Designing a minibinder for a streptococcal cyclophilin-like protein

The target is a cyclophilin-like domain-containing protein from Streptococcus, possibly one domain of a larger chain. Its site is a patch of strands and loops where aromatic side chains lie among polar and charged ones. All structures and binding changes here are computed predictions, with nothing measured in the lab.

Target sequence: MKKYLRILFIVMAVLLSACQPSQQNHIHKKVSGEKMIKVSVNNKTFKLLLNDSTAAREFQDSLPLTLKMSDVNGNEKYAVLDRDFTSNNHRAGKIHSGDLKLWAGNGLVLFYDDFSSSYSYTDLGKIVDNSGLADSLGRGSVTVTFEEEN

Starting binder, 93 residues: GKANASAEKIEENGKTVYVFTATYEDKDTGKEKEKTVKIPADQENKVIKYDLSKFLYSLYYAVNGDDADDKIDDDDAKGFEKMLKLLAKLQNQ

Folding the sequences together gives this model.
């Protein structure tokens, strides 16, 4: 399948710079601002603030999620979602611990270190207070639960 | 020019590692350039594929730079498919 990546991150990077727009569907959104969700890891909870993107809304609509996330490079946890979400990629620049991003349409990435990256992701949100996040995530595979806050 | 991709399975410190190499001709110098990534084999397939997709992104940016959004086509999608086929061959050895 010539689109087997499902992300076609090369193709989507090109298309998304052209598709940045100005969607009329903004009128359907509640203007109350960002949406808070709960992230649970090893008996600790964190508050994550989702941004107002289409991908973040799609992610919120898929909750609750319990994911076994793999450790990658000692700075991020990674899981493959069971569907593609709408991508709006841009170059990451500086990544911060607690950033939640989408790689290539169906890759969920939770970062737990600060570093610079030239890769492009779709931003979903960030953990508000990342104190203790890296310790809670640990260095191996970890189960992370994402759920709407009560 | 002579853009090529290859993969091999090697042993490093008792661990199996996949090595993906891509070569391409530098537009400005006419000389062959090479990029390589080493991916440990004892990882879940989703992590291996994630690393391969990032390697392909780095190749695409190295070739196209800031003009990347004007040069995406079906040949770039075929590049990832080729890498996945190479991976599958190594995993079946």
């Amino acid at each position: 399948m010539k689109k087997y990546l499902r992300i076609l991150f090369i193709v989507m990077a090109v298309l998304l710079s052209a598709c940045q727009p100005s969607q009329q569907n903004h009128i359907h959104k509640k203007v109350s601002g960002e949406k808070m969700i709960k992230v649970s890891v090893n008996n600790k909870t964190f508050k994550l603030l989702l941004n107002d993107s289409t991908a973040a809304r799609e992610f919120q609509d898929s909750l609750p999620l319990t994911l076994k996330m793999s450790d990658v490079n000692g700075n991020e946890k990674y899981a493959v979602l069971d569907r593609d979400f709408t991508s709006n990629n841009h170059r990451a620049g500086k990544i911060h611990s607690g950033d939640l991003k989408l790689w290539a349409g169906n890759g969920l990435v939770l970062f737990y270190d600060d570093f610079s990256s030239s890769y492009s992701y779709t931003d979903l949100g960030k953990i508000v207070d990342n104190s203790g996040l890296a310790d809670s995530l640990g260095r191996g595979s970890v189960t992370v639960t994402f759920e709407e806050e009560n | 020019g002579k853009a090529n991709a290859s993969a091999e399975k090697i042993e490093e410190n008792g661990k199996t590692v996949y090595v993906f190499t891509a070569t391409y001709e530098d537009k400005d110098t006419g000389k062959e350039k090479e990029k390589t990534v080493k991916i440990p084999a004892d990882q879940e397939n989703k992590v291996i594929k994630y690393d391969l997709s990032k390697f392909l992104y780095s190749l695409y940016y190295a070739v196209n730079g800031d003009d990347a959004d004007d040069k995406i086509d079906d040949d770039d999608a075929k590049g990832f498919e080729k890498m996945l086929k190479l991976l599958a061959k190594l995993q079946n050895q």

The binder mainly presents its first helix. Its Val47 and Tyr50 rest on the target's Val72, its Ser53, Lys54 and Tyr57 gather around the target's Trp103, and its loop residue Glu44 hydrogen-bonds to the target's Ser70. Each mutant is made from, and compared with, the best binder so far, called the parent.

Is weaker binding expected from changing glutamate 44 to lysine and tyrosine 60 to phenylalanine? Yes, far weaker binding is predicted. The mutant has no reliable docked position. The first edit reverses the charge of the residue bonded to the target's Ser70, while the second trims a helix residue with no steady target contact. The former is the likelier cause, but the pair cannot be separated.

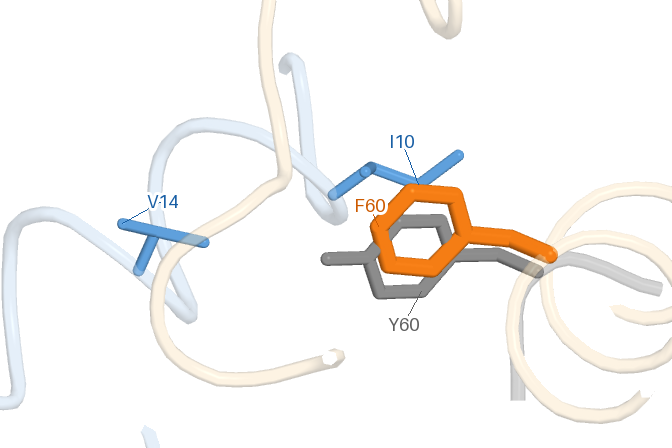
Tyrosine 60 to phenylalanine near the target's Ile10 and Val14, with the old side chain gray, the new one orange and target residues blue. The close-ups each come from a single predicted structure, whose polar contacts are dashed; the text follows the consensus of the predictions, so the two can differ.

Should we worry about changing asparagine 4 to glutamate? No, it is expected to enhance binding, and this mutant becomes the parent. Neither side chain, on the binder's first strand, keeps steady contact with the target. The binder shifts position, but the contacts do not explain the gain.

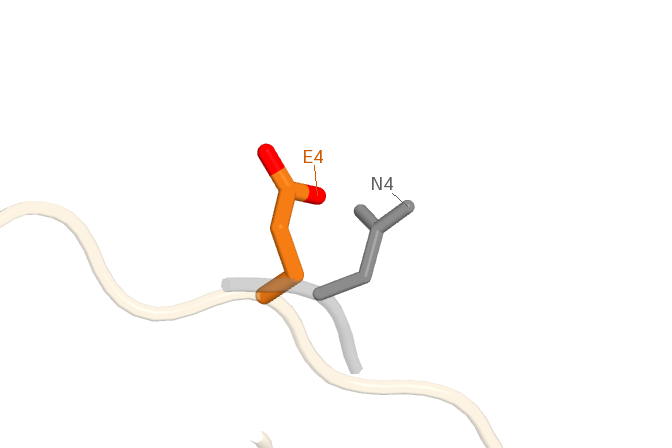
Asparagine 4 to glutamate, with no target residue near enough to draw.

What would you expect from tyrosine 50 to isoleucine with tyrosine 57 to leucine? Much weaker binding is predicted, and no convincing complex emerges. In the parent, Tyr50 packs against the target's Val72, Tyr78 and Trp103 and hydrogen-bonds to Glu76. The binder's Tyr57 lies against the target's Trp103, Tyr119 and Ser120, bonding to the last. The aliphatic replacements offer neither flat rings nor hydroxyls, which plausibly undermines both anchors.

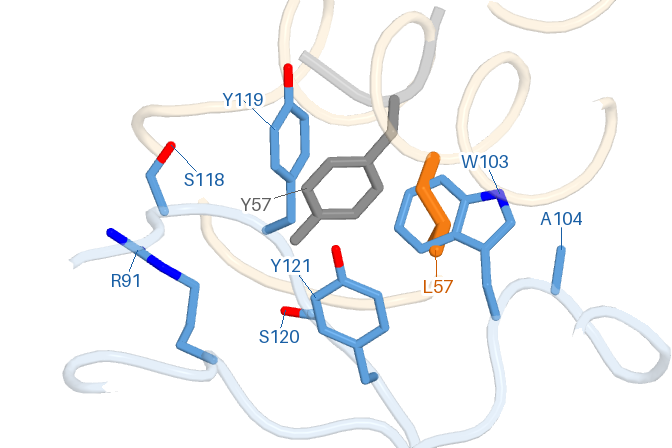
Tyrosine 57 to leucine among target residues including Trp103, Tyr119 and Ser120.

What does tyrosine 57 to phenylalanine alone do to the strength of the complex? It is predicted to weaken it greatly. The ring still meets the target's Trp103, but the binder moves, and the contacts with Tyr119 and Ser120 vanish. Only a hydroxyl has been removed, suggesting that its hydrogen bond to the target's Ser120 helps hold the helix in place.

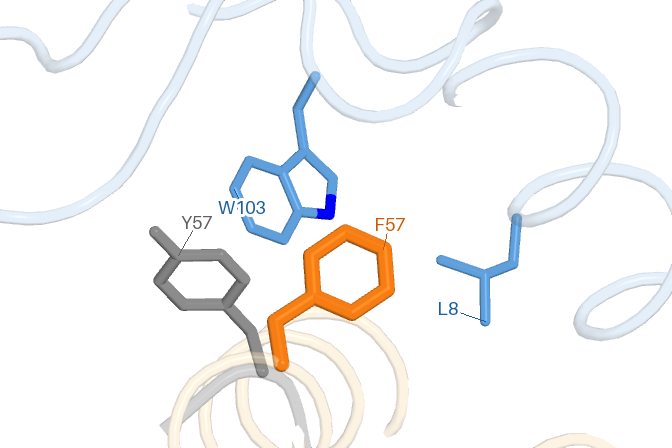
Tyrosine 57 to phenylalanine beside the target's Leu8 and Trp103.

If we changed valine 47 to leucine and lysine 54 to threonine, would the complex be more or less stable? Much less stable, by prediction, with no dependable binding arrangement. Leucine may crowd the spot where Val47 meets the target's Val72. Threonine is probably too short to lie along the target's Trp103 and Tyr119 as lysine does. Either could be responsible.

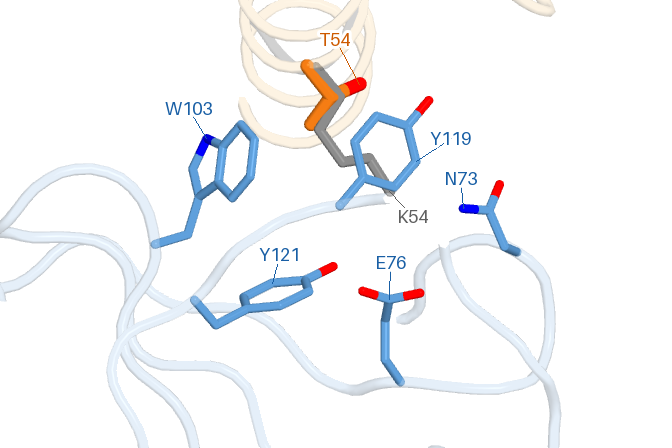
Lysine 54 to threonine near the target's Glu76, Trp103 and Tyr119.

Is complex formation favoured or disfavoured by lysine 46 to alanine with lysine 54 to methionine? It is strongly disfavoured in the prediction, which finds no settled position for the binder. The parent's Lys46 only grazes the target's Lys68, Ser70 and Tyr78. At binder position 54, methionine offers a long chain for aromatic packing but no charge, so the positive tip may matter near the target's Glu76, though this pair cannot prove it.

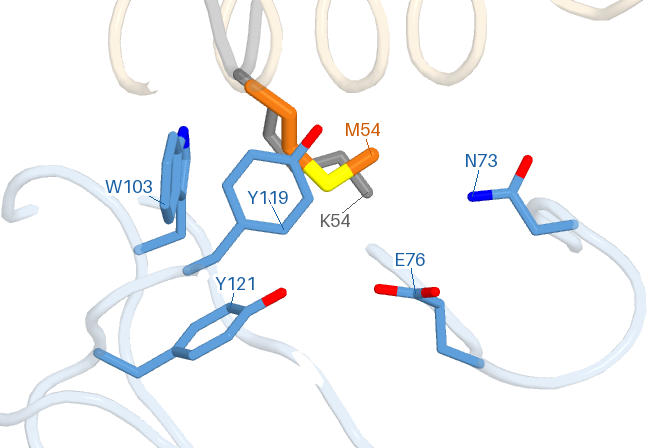
Lysine 54 to methionine near the target's Glu76, Trp103 and Tyr121.

Would one anticipate a drop in predicted binding from lysine 46 to histidine with tyrosine 57 to leucine? Yes, much poorer binding is expected, and the docking is uncertain. Histidine replaces a marginal contact, whereas leucine removes the ring and the hydroxyl that reaches the target's Ser120. The phenylalanine result makes binder position 57 the stronger suspect.

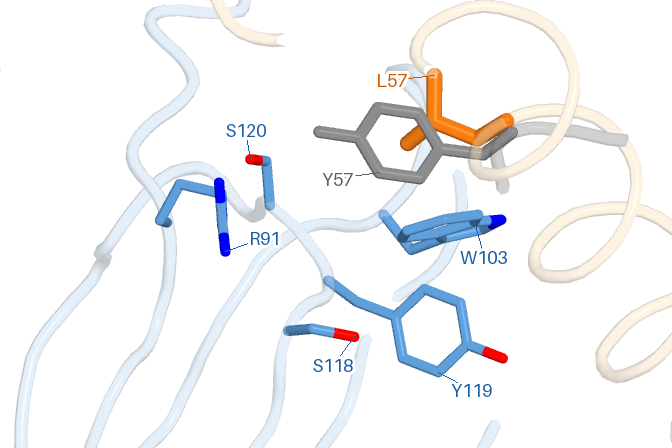
Tyrosine 57 to leucine beside the target's Arg91, Trp103, Tyr119 and Ser120.

Is there cause for concern in threonine 21 to lysine with aspartate 51 to lysine? No, binding is predicted to improve, and both edits pass into the parent. Binder position 21, on the second strand, has no steady contact either way, and position 51, on the helix, still just brushes the target's Val72 and Asn73. The binder shifts, however, and its Lys54 gains a hydrogen bond to the target's Tyr121, so the benefit may be indirect.

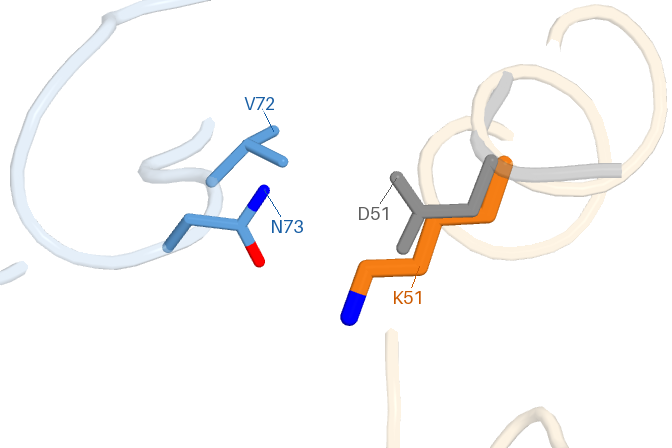
Aspartate 51 to lysine next to the target's Val72 and Asn73.

What would you expect serine 53 to alanine with lysine 54 to proline to do? They are predicted to weaken binding severely, and no credible complex is found. Alanine cannot make serine's hydrogen bond to the target's Trp103. Proline gives up lysine's salt bridge to the target's Glu76, its bond to Tyr121 and its long packing surface. Lacking a backbone amide hydrogen, it may also disrupt the helix.

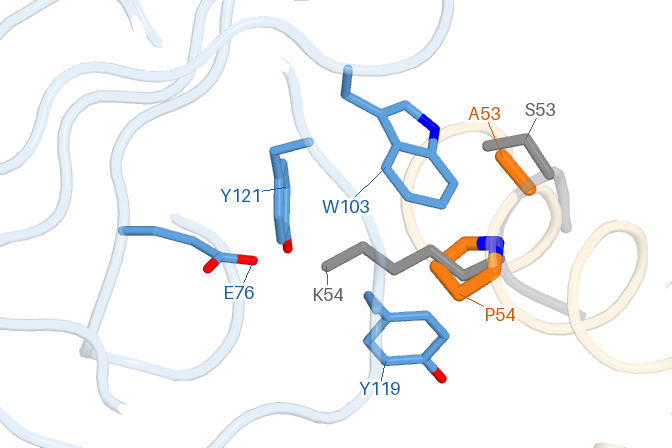
Serine 53 to alanine and lysine 54 to proline, with the target's Glu76, Trp103, Tyr119 and Tyr121.

What do glutamate 44 to histidine and serine 53 to isoleucine do to the complex? They are predicted to weaken it sharply, leaving its geometry unresolved. The original residues hydrogen-bond to the target's Ser70 and Trp103, respectively. Histidine changes the reach and charge of the first, and isoleucine puts nonpolar bulk in place of the second, so both bonds are at risk.

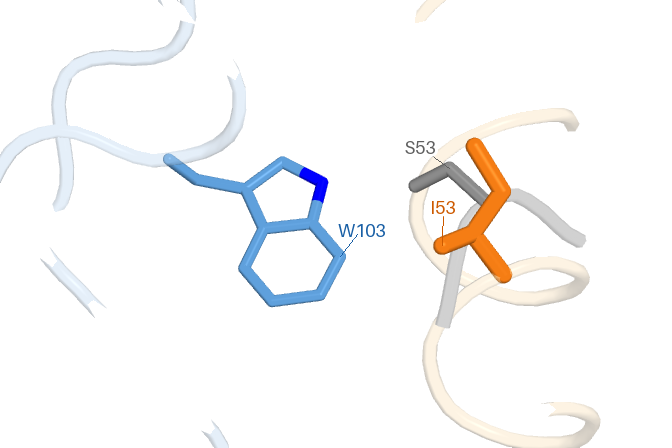
Serine 53 to isoleucine beside the target's Trp103.

With lysine 46 to alanine and serine 53 to glutamate, would the complex be more or less stable? Less stable, the prediction says. In this parent, Lys46 hydrogen-bonds to the target's Ser70 and the backbone of Lys68, whereas alanine only skims Tyr78 and Val80. Glutamate keeps the bond to the target's Trp103 and adds packing. The binder shifts, bringing its Tyr57 and Tyr60 against the target's Met12 and Phe9, but these additions apparently do not compensate.

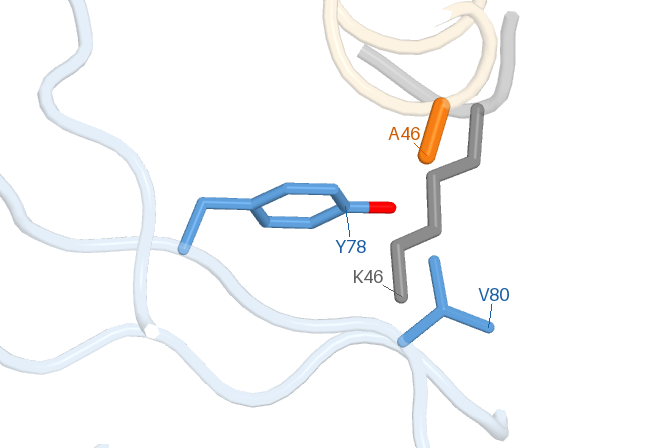
Lysine 46 to alanine near the target's Tyr78 and Val80.

Do asparagine 13 to aspartate and serine 53 to glutamate favour or disfavour the complex? They are predicted to disfavour it. Binder position 13 is in a loop, without steady target contact before or after. Glutamate again bonds to and packs against the target's Trp103, but the binder moves and its Tyr57 loses hold of the target's Tyr119 and Ser120. The longer side chain may be displacing the helix, although it is never tried alone.

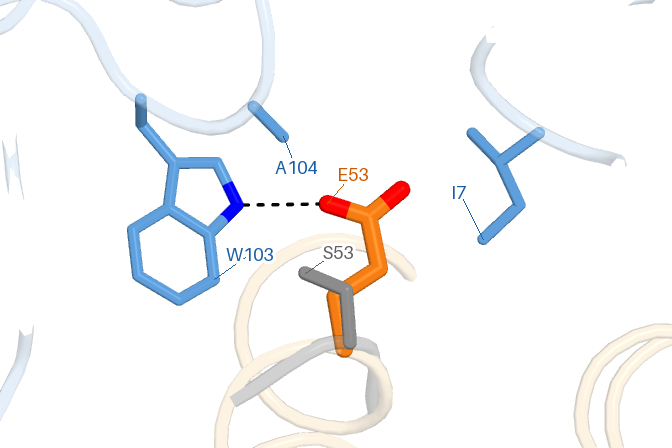
Serine 53 to glutamate near the target's Ile7, Trp103 and Ala104.

Is weaker binding expected from lysine 46 to leucine with alanine 68 to valine? No, better binding is predicted, and this mutant becomes the parent. As the binder shifts, leucine trades lysine's two hydrogen bonds for packing against the target's Tyr78, a natural partner for a nonpolar side chain. Binder position 68, in a loop, has no steady contact in either form. Leucine is thus the more visible explanation, though valine may contribute.

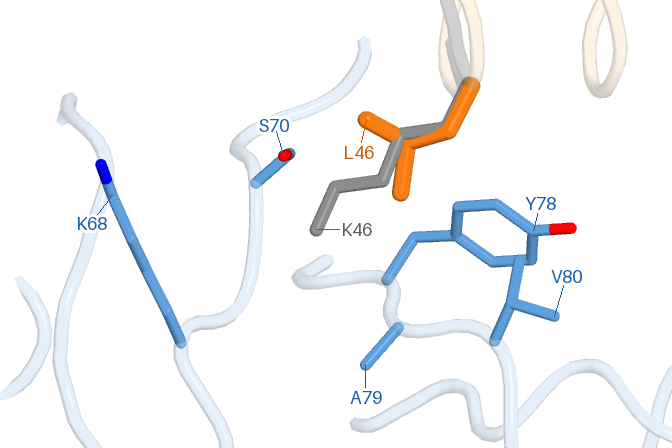
Lysine 46 to leucine among target residues including Ser70, Tyr78 and Val80.

Should we be uneasy about leucine 46 to tyrosine with aspartate 66 to glutamate? Yes, binding is predicted to worsen. Tyrosine packs against the target's Tyr78 and Val80 and bonds to Ser70, but the lengthened loop residue loses its salt bridge to the target's Arg91. The shifted binder gains contacts with the target's Tyr119, Ser120 and Asp84, yet its Glu44, Val47 and Lys54 let go of the target's Ser70, Val72 and Tyr121, respectively. The new contacts seem not to repay the old.

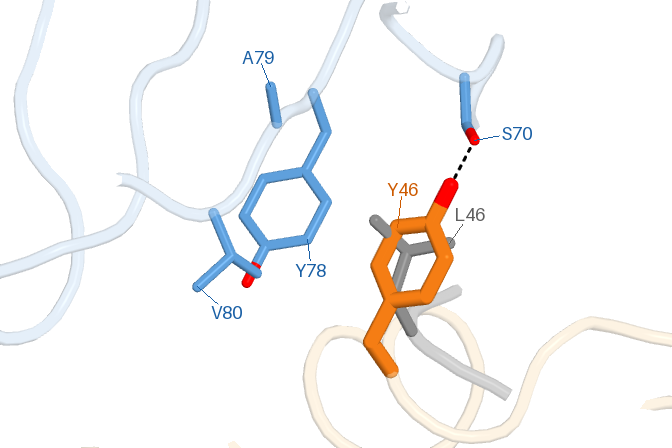
Leucine 46 to tyrosine beside the target's Ser70, Tyr78 and Val80.

What would you expect of glutamate 44 to aspartate with lysine 54 to proline? A steep loss of binding is predicted, with no trustworthy placement on the target. Aspartate keeps the charge but may fall short of the target's Ser70. Proline again removes lysine's salt bridge and aromatic contacts and could bend the helix, so aspartate's own effect remains unknown.

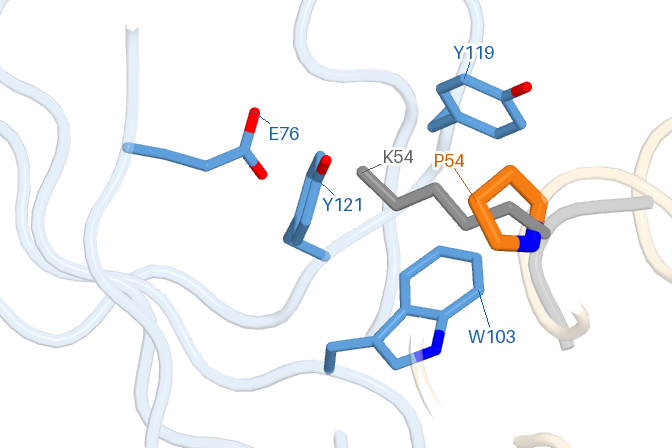
Lysine 54 to proline near the target's Glu76, Trp103, Tyr119 and Tyr121.

What does glutamate 44 to tyrosine do to the strength of the complex? It is predicted to weaken it greatly. The hydrogen bond to the target's Ser70 disappears, the binder shifts, and the ring makes only glancing contact with the target's Lys68, Ser70 and Ser141. This single edit suggests that the polar edge of the site suits a flexible carboxylate better than a bulky ring.

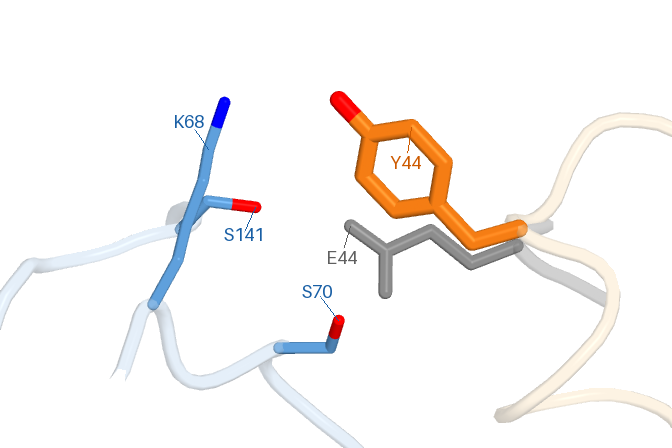
Glutamate 44 to tyrosine near the target's Lys68, Ser70 and Ser141.

The best design carries asparagine 4 to glutamate, threonine 21 to lysine, lysine 46 to leucine, aspartate 51 to lysine and alanine 68 to valine. It is predicted to bind far better than the starting binder, with a confidently modelled interface.

Final sequence: GKAEASAEKIEENGKTVYVFKATYEDKDTGKEKEKTVKIPADQENLVIKYKLSKFLYSLYYAVNGDDVDDKIDDDDAKGFEKMLKLLAKLQNQ

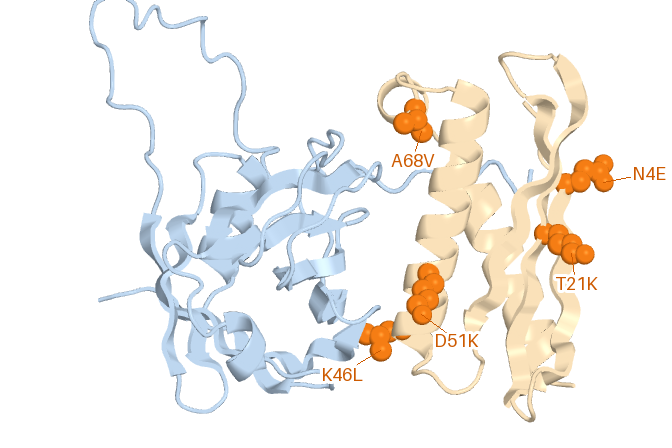
The final complex, with the target pale blue, the binder pale orange and side chains that differ from the start as orange spheres.

The predictions favour a helix that combines aromatic packing with well-placed polar tips. Single edits give the clearest support to the binder's Tyr57, whose hydroxyl reaches the target's Ser120, and Glu44, which bonds to the target's Ser70. Paired edits point to keeping tyrosine at binder position 50 for the target's Glu76 and surrounding rings, a small polar serine at 53 for Trp103, and a long, positive lysine at 54 for Glu76 and Tyr121. Modest nonpolar residues, Leu46 and Val47, suit the target's Tyr78 and Val72, while the binder's Asp66 supplies a salt bridge to the target's Arg91. The predictions argue against proline in the helix, stripping the polar tips from these anchors, and extra bulk that wins local contacts while dislodging established ones.